Nanobody design against a Streptomyces WYL domain-containing protein

The surface this nanobody covers is a set of strands and adjoining loops on a WYL domain-containing protein from an unclassified Streptomyces. It is largely polar, mixing acidic and basic side chains with a few aromatic ones. All structures and binding outcomes here come from computation, and none is measured.

Target sequence: MIRTLRTARRSLRAALAAGRHMVSAAISAHHRLLVRLLAAADTGAVVRIRYQDQHGTVSVRDISPHTLRPTNAGDITVRAFDWRDGEDTTFRTDRIQLAA

Starting nanobody: EVQLLESGGGLVQAGDSLRLSCAASGRTSSTYRMGWFRQAPGKEREFVAAIKLRRGRTYYADSVKGRFTISRDNAKNTVYLQMNSLKPEDTAIYYCAADTGNYPDGDYYEELYDYWGQGTQVTVSS

In silico complex, binder last:
């Protein structure tokens, strides 16, 4: 867990350090999401998310994150227990928004 | 690791039906989802259908909805693709794929699937 968290945090820091020049609110929101997910994996906290699938359909889920890792395509995913469906599920973090 | 073996491809006429099978072997207990992709000559491989193995929930590409049905037999570690009302446009190599990540229902990008079969040719003549 700690190696995965450190890897994801290094990737985030590298993106920030590589010359943020036209930072949008969406990029900042994604970075805050990754930090939130990493913290939740570390503490065992539950995170409520809105997840938009490939078709644009949005679902709300409570998740308990375990690990973050890159995909073969370079996207960052989070493996988490999905309390809605009662099973471990992998989510693309670029499709997650934090929910109230 | 998981091995996938497709069967059931062939040459048929437009309007015919065909059933594909994909038998999974190896460490199948870690497989959450199986599906079918297809690749026509000169085109990118595209999603056809998928099924979640535990609960049986199914997903279809718009181009095949109402004509194709995916199903499973968990005792045999096998999924099936029943293809009805076949059209020449369905001509392709059909690949079986297996997903160990258990992605949400509507996420079916091909890079999410960890294991792939060799493919079986389906040819639909007019």
């Amino acid at each position: 867990m700690i190696r995965t968290l450190r890897t994801a945090r290094r990737s985030l820091r590298a993106a920030l350090a590589a010359g943020r020049h036209m930072v949008s609110a969406a990029i900042s929101a994604h970075h805050r999401l990754l930090v939130r997910l990493l913290a939740a994996a570390d503490t065992g906290a539950v995170v409520r998310i809105r997840y938009q699938d490939q078709h644009g359909t949005v679902s709300v889920r409570d998740i308990s994150p375990h690990t973050l890792r890159p995909t073969n395509a370079g996207d960052i995913t989070v493996r988490a227990f999905d309390w809605r469906d009662g099973e471990d599920t992998t989510f693309r973090t670029d499709r997650i928004q934090l929910a109230a | 690791e998981v091995q996938l073996l497709e069967s059931g491809g062939g040459l048929v006429q437009a309007g015919d039906s065909l059933r594909l099978s994909c038998a999974a072997s190896g460490r199948t207990s870690s497989t959450y989802r199986m599906g079918w992709f297809r690749q026509a000559p000169g085109k990118e491989r595209e999603f056809v259908a998928a099924i979640k193995l535990r609960r049986g929930r199914t997903y279809y590409a718009d181009s095949v909805k109402g004509r194709f049905t995916i199903s499973r037999d968990n005792a045999k570690n096998t999924v099936y693709l029943q293809m009805n009302s076949l059209k020449p446009e369905d001509t392709a190599i059909y690949y079986c794929a297996a997903d160990t990540g258990n992605y949400p229902d509507g996420d079916y990008y091909e890079e999410l699937y960890d294991y792939w079969g060799q493919g079986t040719q389906v040819t639909v003549s007019s």

Residues are numbered sequentially along each chain, not by an antibody scheme. Every edit is to the binder, and each trial is compared with the parent sequence, meaning the best design up to that point.

The first trial combines Gly106 to Asp with Asp107 to Ser in CDR3. Gly106 only grazes the target's Asp53, Gln54 and His55, while Asp107 hydrogen-bonds to the target's Tyr51 and Gln54 backbone and forms a salt bridge with its Arg95. In our computational screen, the pair is predicted to weaken binding. No reliable pose emerges, and either the lost carboxylate at 107 or crowding at 106 could be responsible.

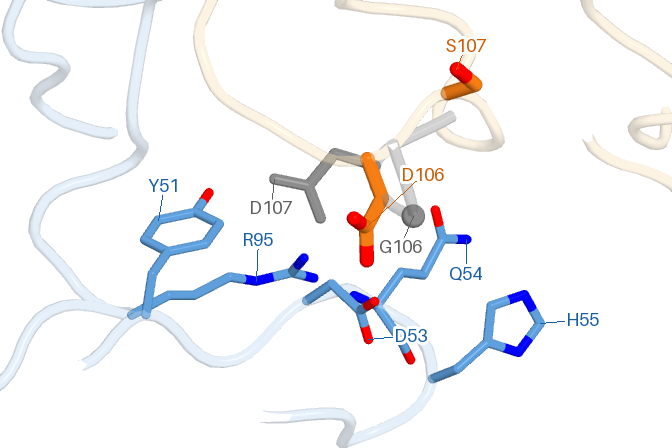
Gly106 to Asp and Asp107 to Ser, overlaid on the parent's pose near target Tyr51, Gln54 and Arg95, with old side chains gray, new ones orange and target residues blue. In every panel, a dashed line is a polar contact in that particular model; some don't hold up in repeat predictions, and the text doesn't count them.

Consider Tyr109 to Phe, where the CDR3 tyrosine rests against the target's Gln54, Arg92 and Arg95 and hydrogen-bonds to Arg95. Predicted affinity is essentially neither raised nor lowered, so the parent sequence stands. Phe keeps the packing but loses that hydrogen bond, and binder Asp107 loses its salt bridge. The ring seems to matter more than the hydroxyl.

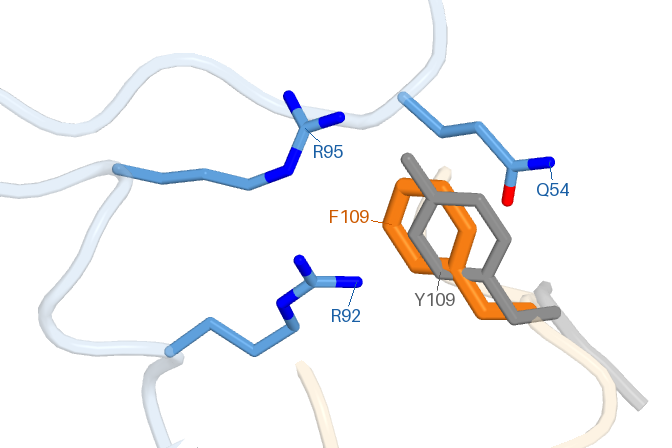
Tyr109 to Phe beside target Gln54, Arg92 and Arg95.

Thr100 to Ser comes with Gly106 to Asn. In CDR3, Thr100 has no steady target contact and Gly106 only a glancing one. In this variant, the predicted association is weaker than in the parent sequence, and the pose is uncertain. The loop may need glycine's flexibility at 106, but neither trial changes that position alone.

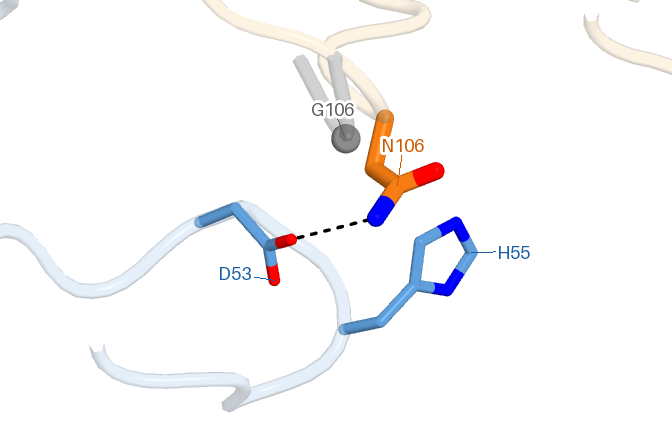
Gly106 to Asn near target Asp53 and His55.

Leu112 to Asp changes a CDR3 residue with no lasting hold on the target. With the parent sequence as the baseline, it raises predicted affinity and is carried forward. Asp112 forms a salt bridge with the target's Arg92, and binder Asp107 switches from the target's Arg95 to Arg92 as well. The likely gain is a charge partner for an arginine that leucine left unused.

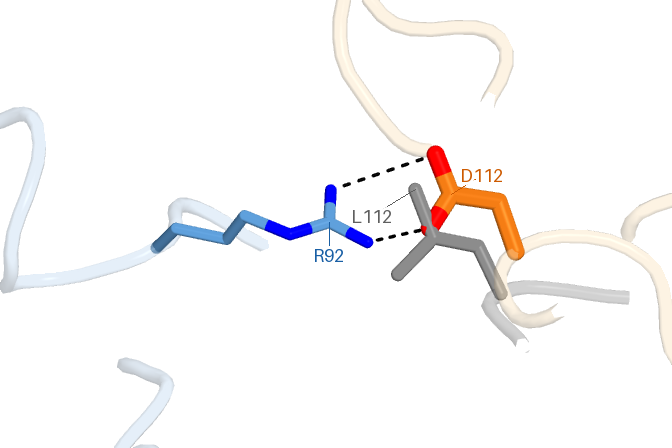
Leu112 to Asp with target Arg92.

Tyr108 to Ser and Tyr109 to Phe change neighboring CDR3 rings. The first lies against the target's Gln54 and His55, hydrogen-bonding to His55, and the second against its Gln54, Arg92 and Arg95. The variant is a keeper, predicted to bind better, and becomes the parent sequence. Ser108 gives up His55 for a side-chain hydrogen bond to Gln54, while Phe109 retains its packing. That new bond may help, though this trial cannot divide the credit.

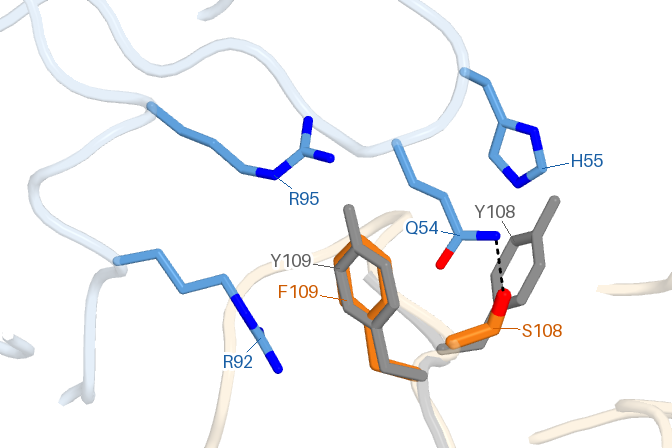
Tyr108 to Ser and Tyr109 to Phe among target Gln54, His55, Arg92 and Arg95.

Tyr32 to Lys in CDR1 accompanies Asp107 to Asn. Tyr32 leans on the target's Glu87, and Asp107 engages the target's Tyr51, Gln54 backbone and Arg92. Relative to the parent sequence, the pair seems to strongly disfavor complex formation in the model, leaving no dependable pose. Asn cannot make the salt bridge, which is a plausible cause, but Lys32 may contribute.

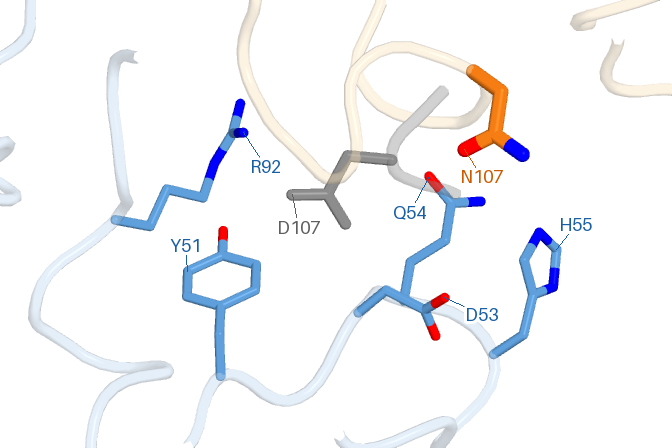
Asp107 to Asn, overlaid on the parent's pose near target Tyr51, Gln54 and Arg92.

Tyr103 to Arg replaces a CDR3 ring lying against the target's Thr90 and Arg92. Our screen predicts weaker binding. Arg103 still touches Thr90 but leaves Arg92, and binder Gly101 loses a backbone hydrogen bond to Thr90. Despite new contacts elsewhere, a positive charge probably suits the neighborhood of Arg92 less well than a ring.

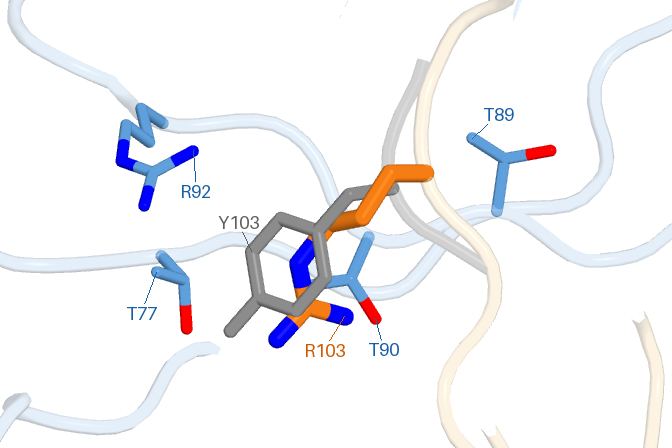
Tyr103 to Arg near target Thr90 and Arg92.

Consider Ser108 to Tyr, a reversal at the serine that hydrogen-bonds to the target's Gln54. Predicted affinity is lowered relative to the parent sequence. The ring again covers the target's Gln54 and His55, but only the backbone hydrogen bond to Gln54 survives. In this background, serine's extra polar contact appears worth more than the packing.

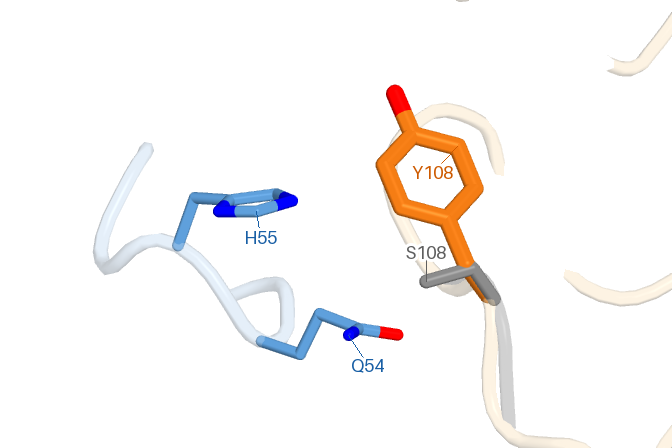
Ser108 to Tyr beside target Gln54 and His55.

Arg54 to Lys and Arg57 to Gln alter two CDR2 residues that form salt bridges with the target's Glu87 and Asp85, respectively. The variant's modelled hold on the target is weaker than the parent's. Neither replacement makes steady contact, and binder Arg55 loses a hydrogen bond to the Asp85 backbone. This acidic patch may favor arginine's reach and broad charged group, although the edits are not tested separately.

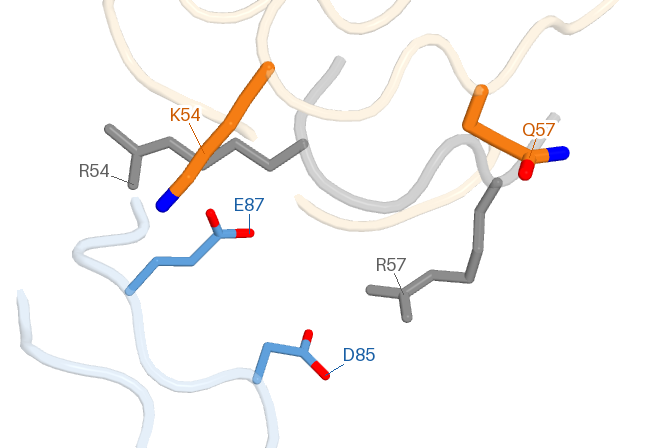
Arg54 to Lys and Arg57 to Gln near target Asp85 and Glu87.

Phe109 to His changes the ring that contacts the target's Gln54, Arg92 and Arg95. Against the parent baseline, it sharply lowers predicted affinity. His109 touches Arg92 and hydrogen-bonds to Arg95, but loses both the packing and the backbone hydrogen bond with Gln54. Since Tyr and Phe both serve here, the site probably needs a larger, less polar ring to span all three residues.

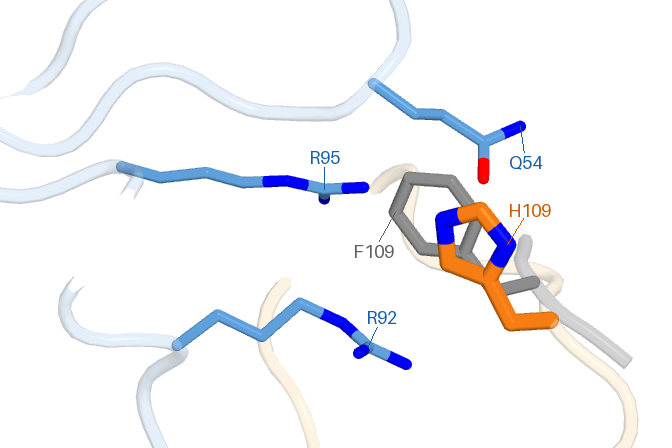
Phe109 to His among target Gln54, Arg92 and Arg95.

Tyr59 to Asp edits a CDR2 position without steady target contact. This variant is one to keep, with better predicted binding, and becomes the parent sequence. Asp59 sits against the target's His55 and hydrogen-bonds to it. A short carboxylate is a natural acceptor for histidine, and it likely helps by engaging a residue that binder Ser108 leaves free.

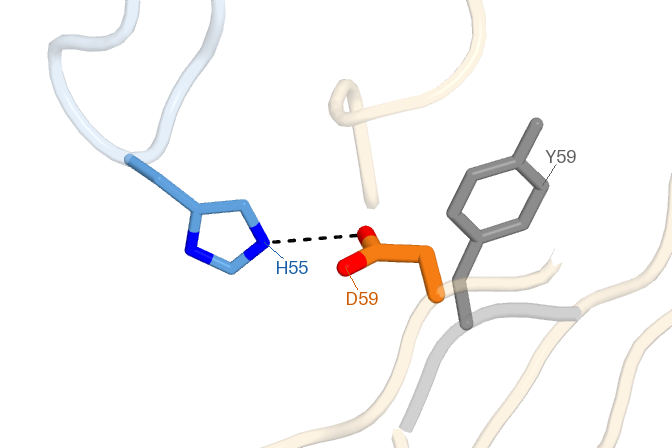
Tyr59 to Asp with target His55.

Asn102 to Ser and Pro104 to Ser fall in the middle of CDR3. Asn102 hydrogen-bonds to the target's Glu87 and Thr89 and to the backbone of its Asp88 and Thr90, while Pro104 nestles against its Tyr51, Thr89 and Phe91. Together the edits seem to heavily disfavor the modelled complex, and no clear pose remains. Serine probably reproduces neither the amide's network nor proline's rigid, nonpolar fit, though their shares are unknown.

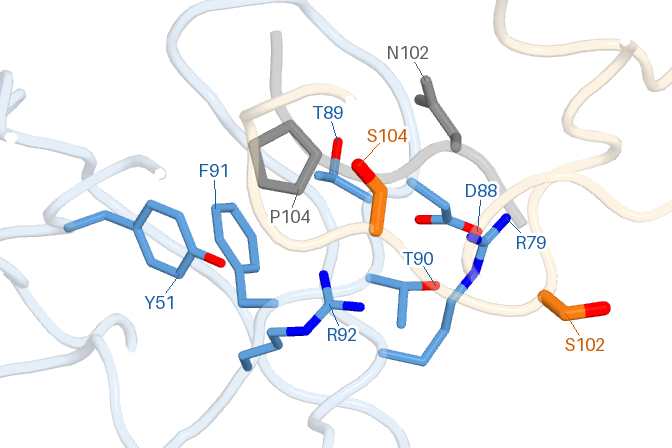
Asn102 to Ser and Pro104 to Ser, overlaid on the parent's pose near target Tyr51, Asp88, Thr89, Thr90 and Phe91.

Asn102 to Tyr changes only the residue bonded along the target's Glu87 to Thr90. In the screen, it is predicted to weaken binding greatly. The complex has no trustworthy pose to inspect, but a bulky ring is unlikely to fit where a compact amide both donates and accepts hydrogen bonds.

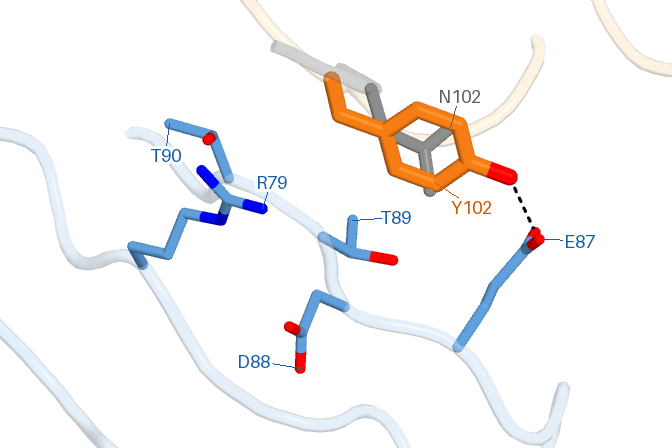
Asn102 to Tyr near target Glu87, Asp88, Thr89 and Thr90.

Consider Asp105 to Arg, at a CDR3 residue that now forms salt bridges with the target's Arg61 and Arg84 and lies near its Asp85. Predicted affinity falls far below that of the parent sequence, without a settled pose. The charge reversal presumably turns two attractions into repulsions.

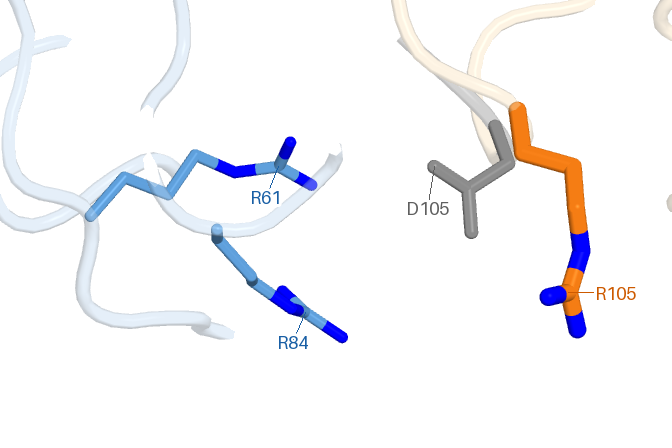
Asp105 to Arg near target Arg61 and Arg84.

Tyr32 to Lys is next paired with Ser108 to Tyr. Tyr32 now only brushes the target's Arg79, Glu87 and Asp88, and Ser108 hydrogen-bonds to its Gln54. The predicted association is stronger than in the parent sequence, and both edits are carried forward. Lys32 makes no steady contact, while Tyr108 covers the target's Gln54 and His55. Binder Arg57 moves from the target's Asp85 to Glu87, and binder Glu111 gains hydrogen bonds to the target's Thr71 and Ala73 backbone. Tyr108 alone was unfavorable before Asp59 arrived, so context seems to matter, and neither edit can be credited individually.

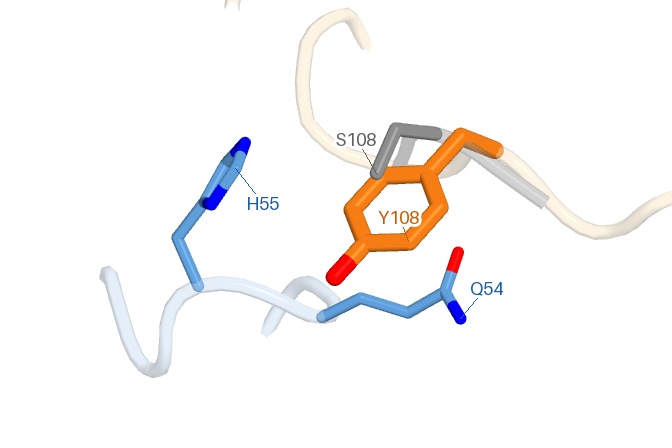
Ser108 to Tyr against target Gln54 and His55.

Asp112 to Ile replaces a salt-bridge partner of the target's Arg92. With the parent sequence as the baseline, it lowers predicted affinity. Ile112 finds no steady contact, and binder Glu111 also loses its bridge to Arg92. As with the original leucine, a nonpolar side chain appears to offer this arginine little.

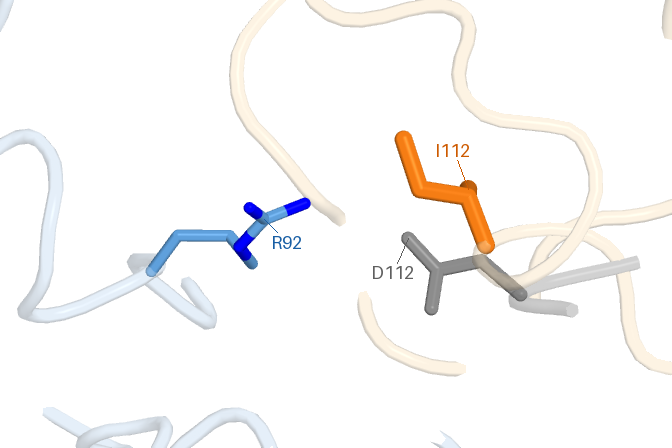
Asp112 to Ile near target Arg92.

Tyr103 to Phe removes the hydroxyl from a ring resting on the target's Thr90. The prediction is no real gain and no real loss, so Tyr stays. Phe103 touches the target's Thr90 and Arg92, while the CDR2 arginines shift their contacts. Taken with the Arg variant, this suggests that the aromatic ring is what counts.

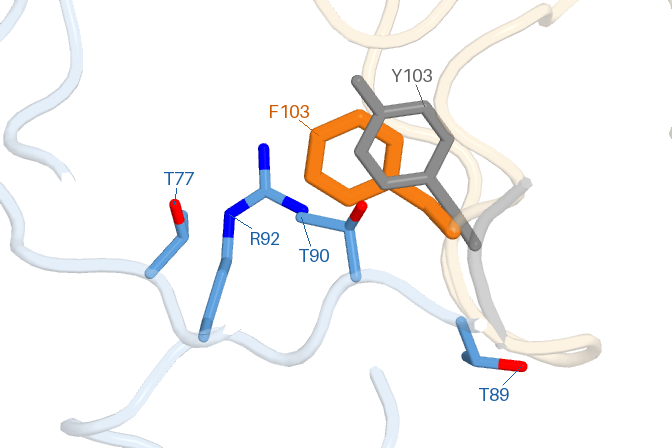
Tyr103 to Phe near target Thr90 and Arg92.

Asp59 to Glu lengthens the side chain that hydrogen-bonds to the target's His55. Relative to the parent sequence, it seems to disfavor the computed complex. Glu59 hardly reaches His55, and several polar contacts rearrange elsewhere. The charge is unchanged, so the extra methylene probably misplaces the carboxylate.

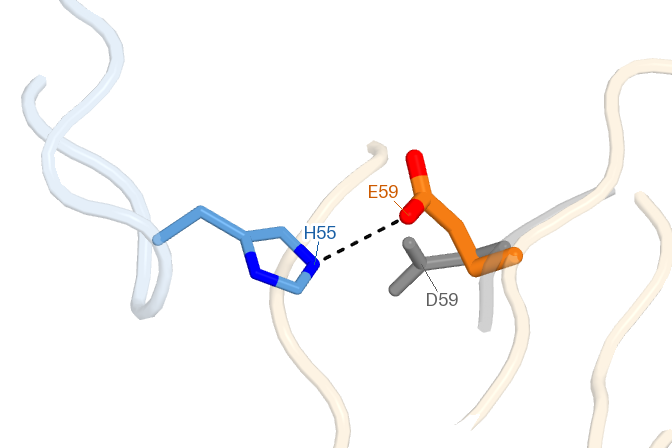
Asp59 to Glu near target His55.

The best design overall carries Tyr32 to Lys, Tyr59 to Asp, Tyr109 to Phe and Leu112 to Asp, with position 108 back at Tyr. It is predicted to bind far better than the starting nanobody, and its interface is modelled with confidence.

Final nanobody: EVQLLESGGGLVQAGDSLRLSCAASGRTSSTKRMGWFRQAPGKEREFVAAIKLRRGRTDYADSVKGRFTISRDNAKNTVYLQMNSLKPEDTAIYYCAADTGNYPDGDYFEEDYDYWGQGTQVTVSS

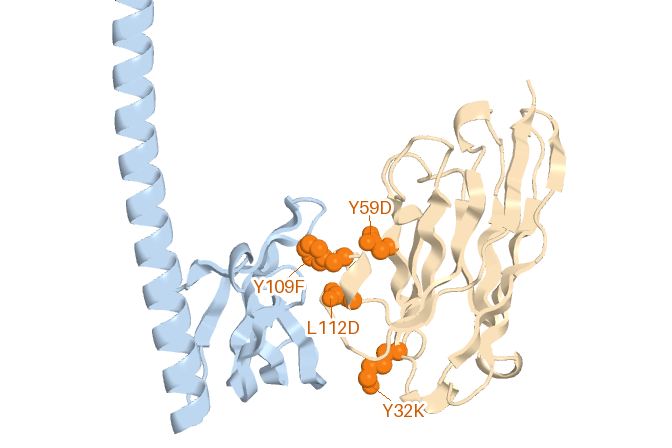
The whole final complex, with the target pale blue, the binder pale orange and side chains that differ from the start as orange spheres.

The predictions favor an interface carried by CDR3. Binder position 102 needs a compact amide along the target's Glu87 to Thr90, position 103 an aromatic ring over its Thr90, and position 109 Phe or Tyr across its Gln54, Arg92 and Arg95. Position 112 favors Asp opposite the target's Arg92. Asp105 is also worth keeping, although its salt bridges are not steady features of the final model. Binder Pro104, Gly106 and Asp107, which meet the target around Tyr51 and Gln54, are best retained on the weaker evidence of paired edits. The choice of Ser or Tyr at 108 depends on the surrounding sequence.

In CDR2, the predictions favor Asp at 59 for the target's His55 and, again from a paired edit, arginines at 54 and 57 facing its Asp85 and Glu87. They argue against bulk at binder position 102, positive charge at 103 or 105, histidine at 109, nonpolar side chains at 112 and a longer acid at 59.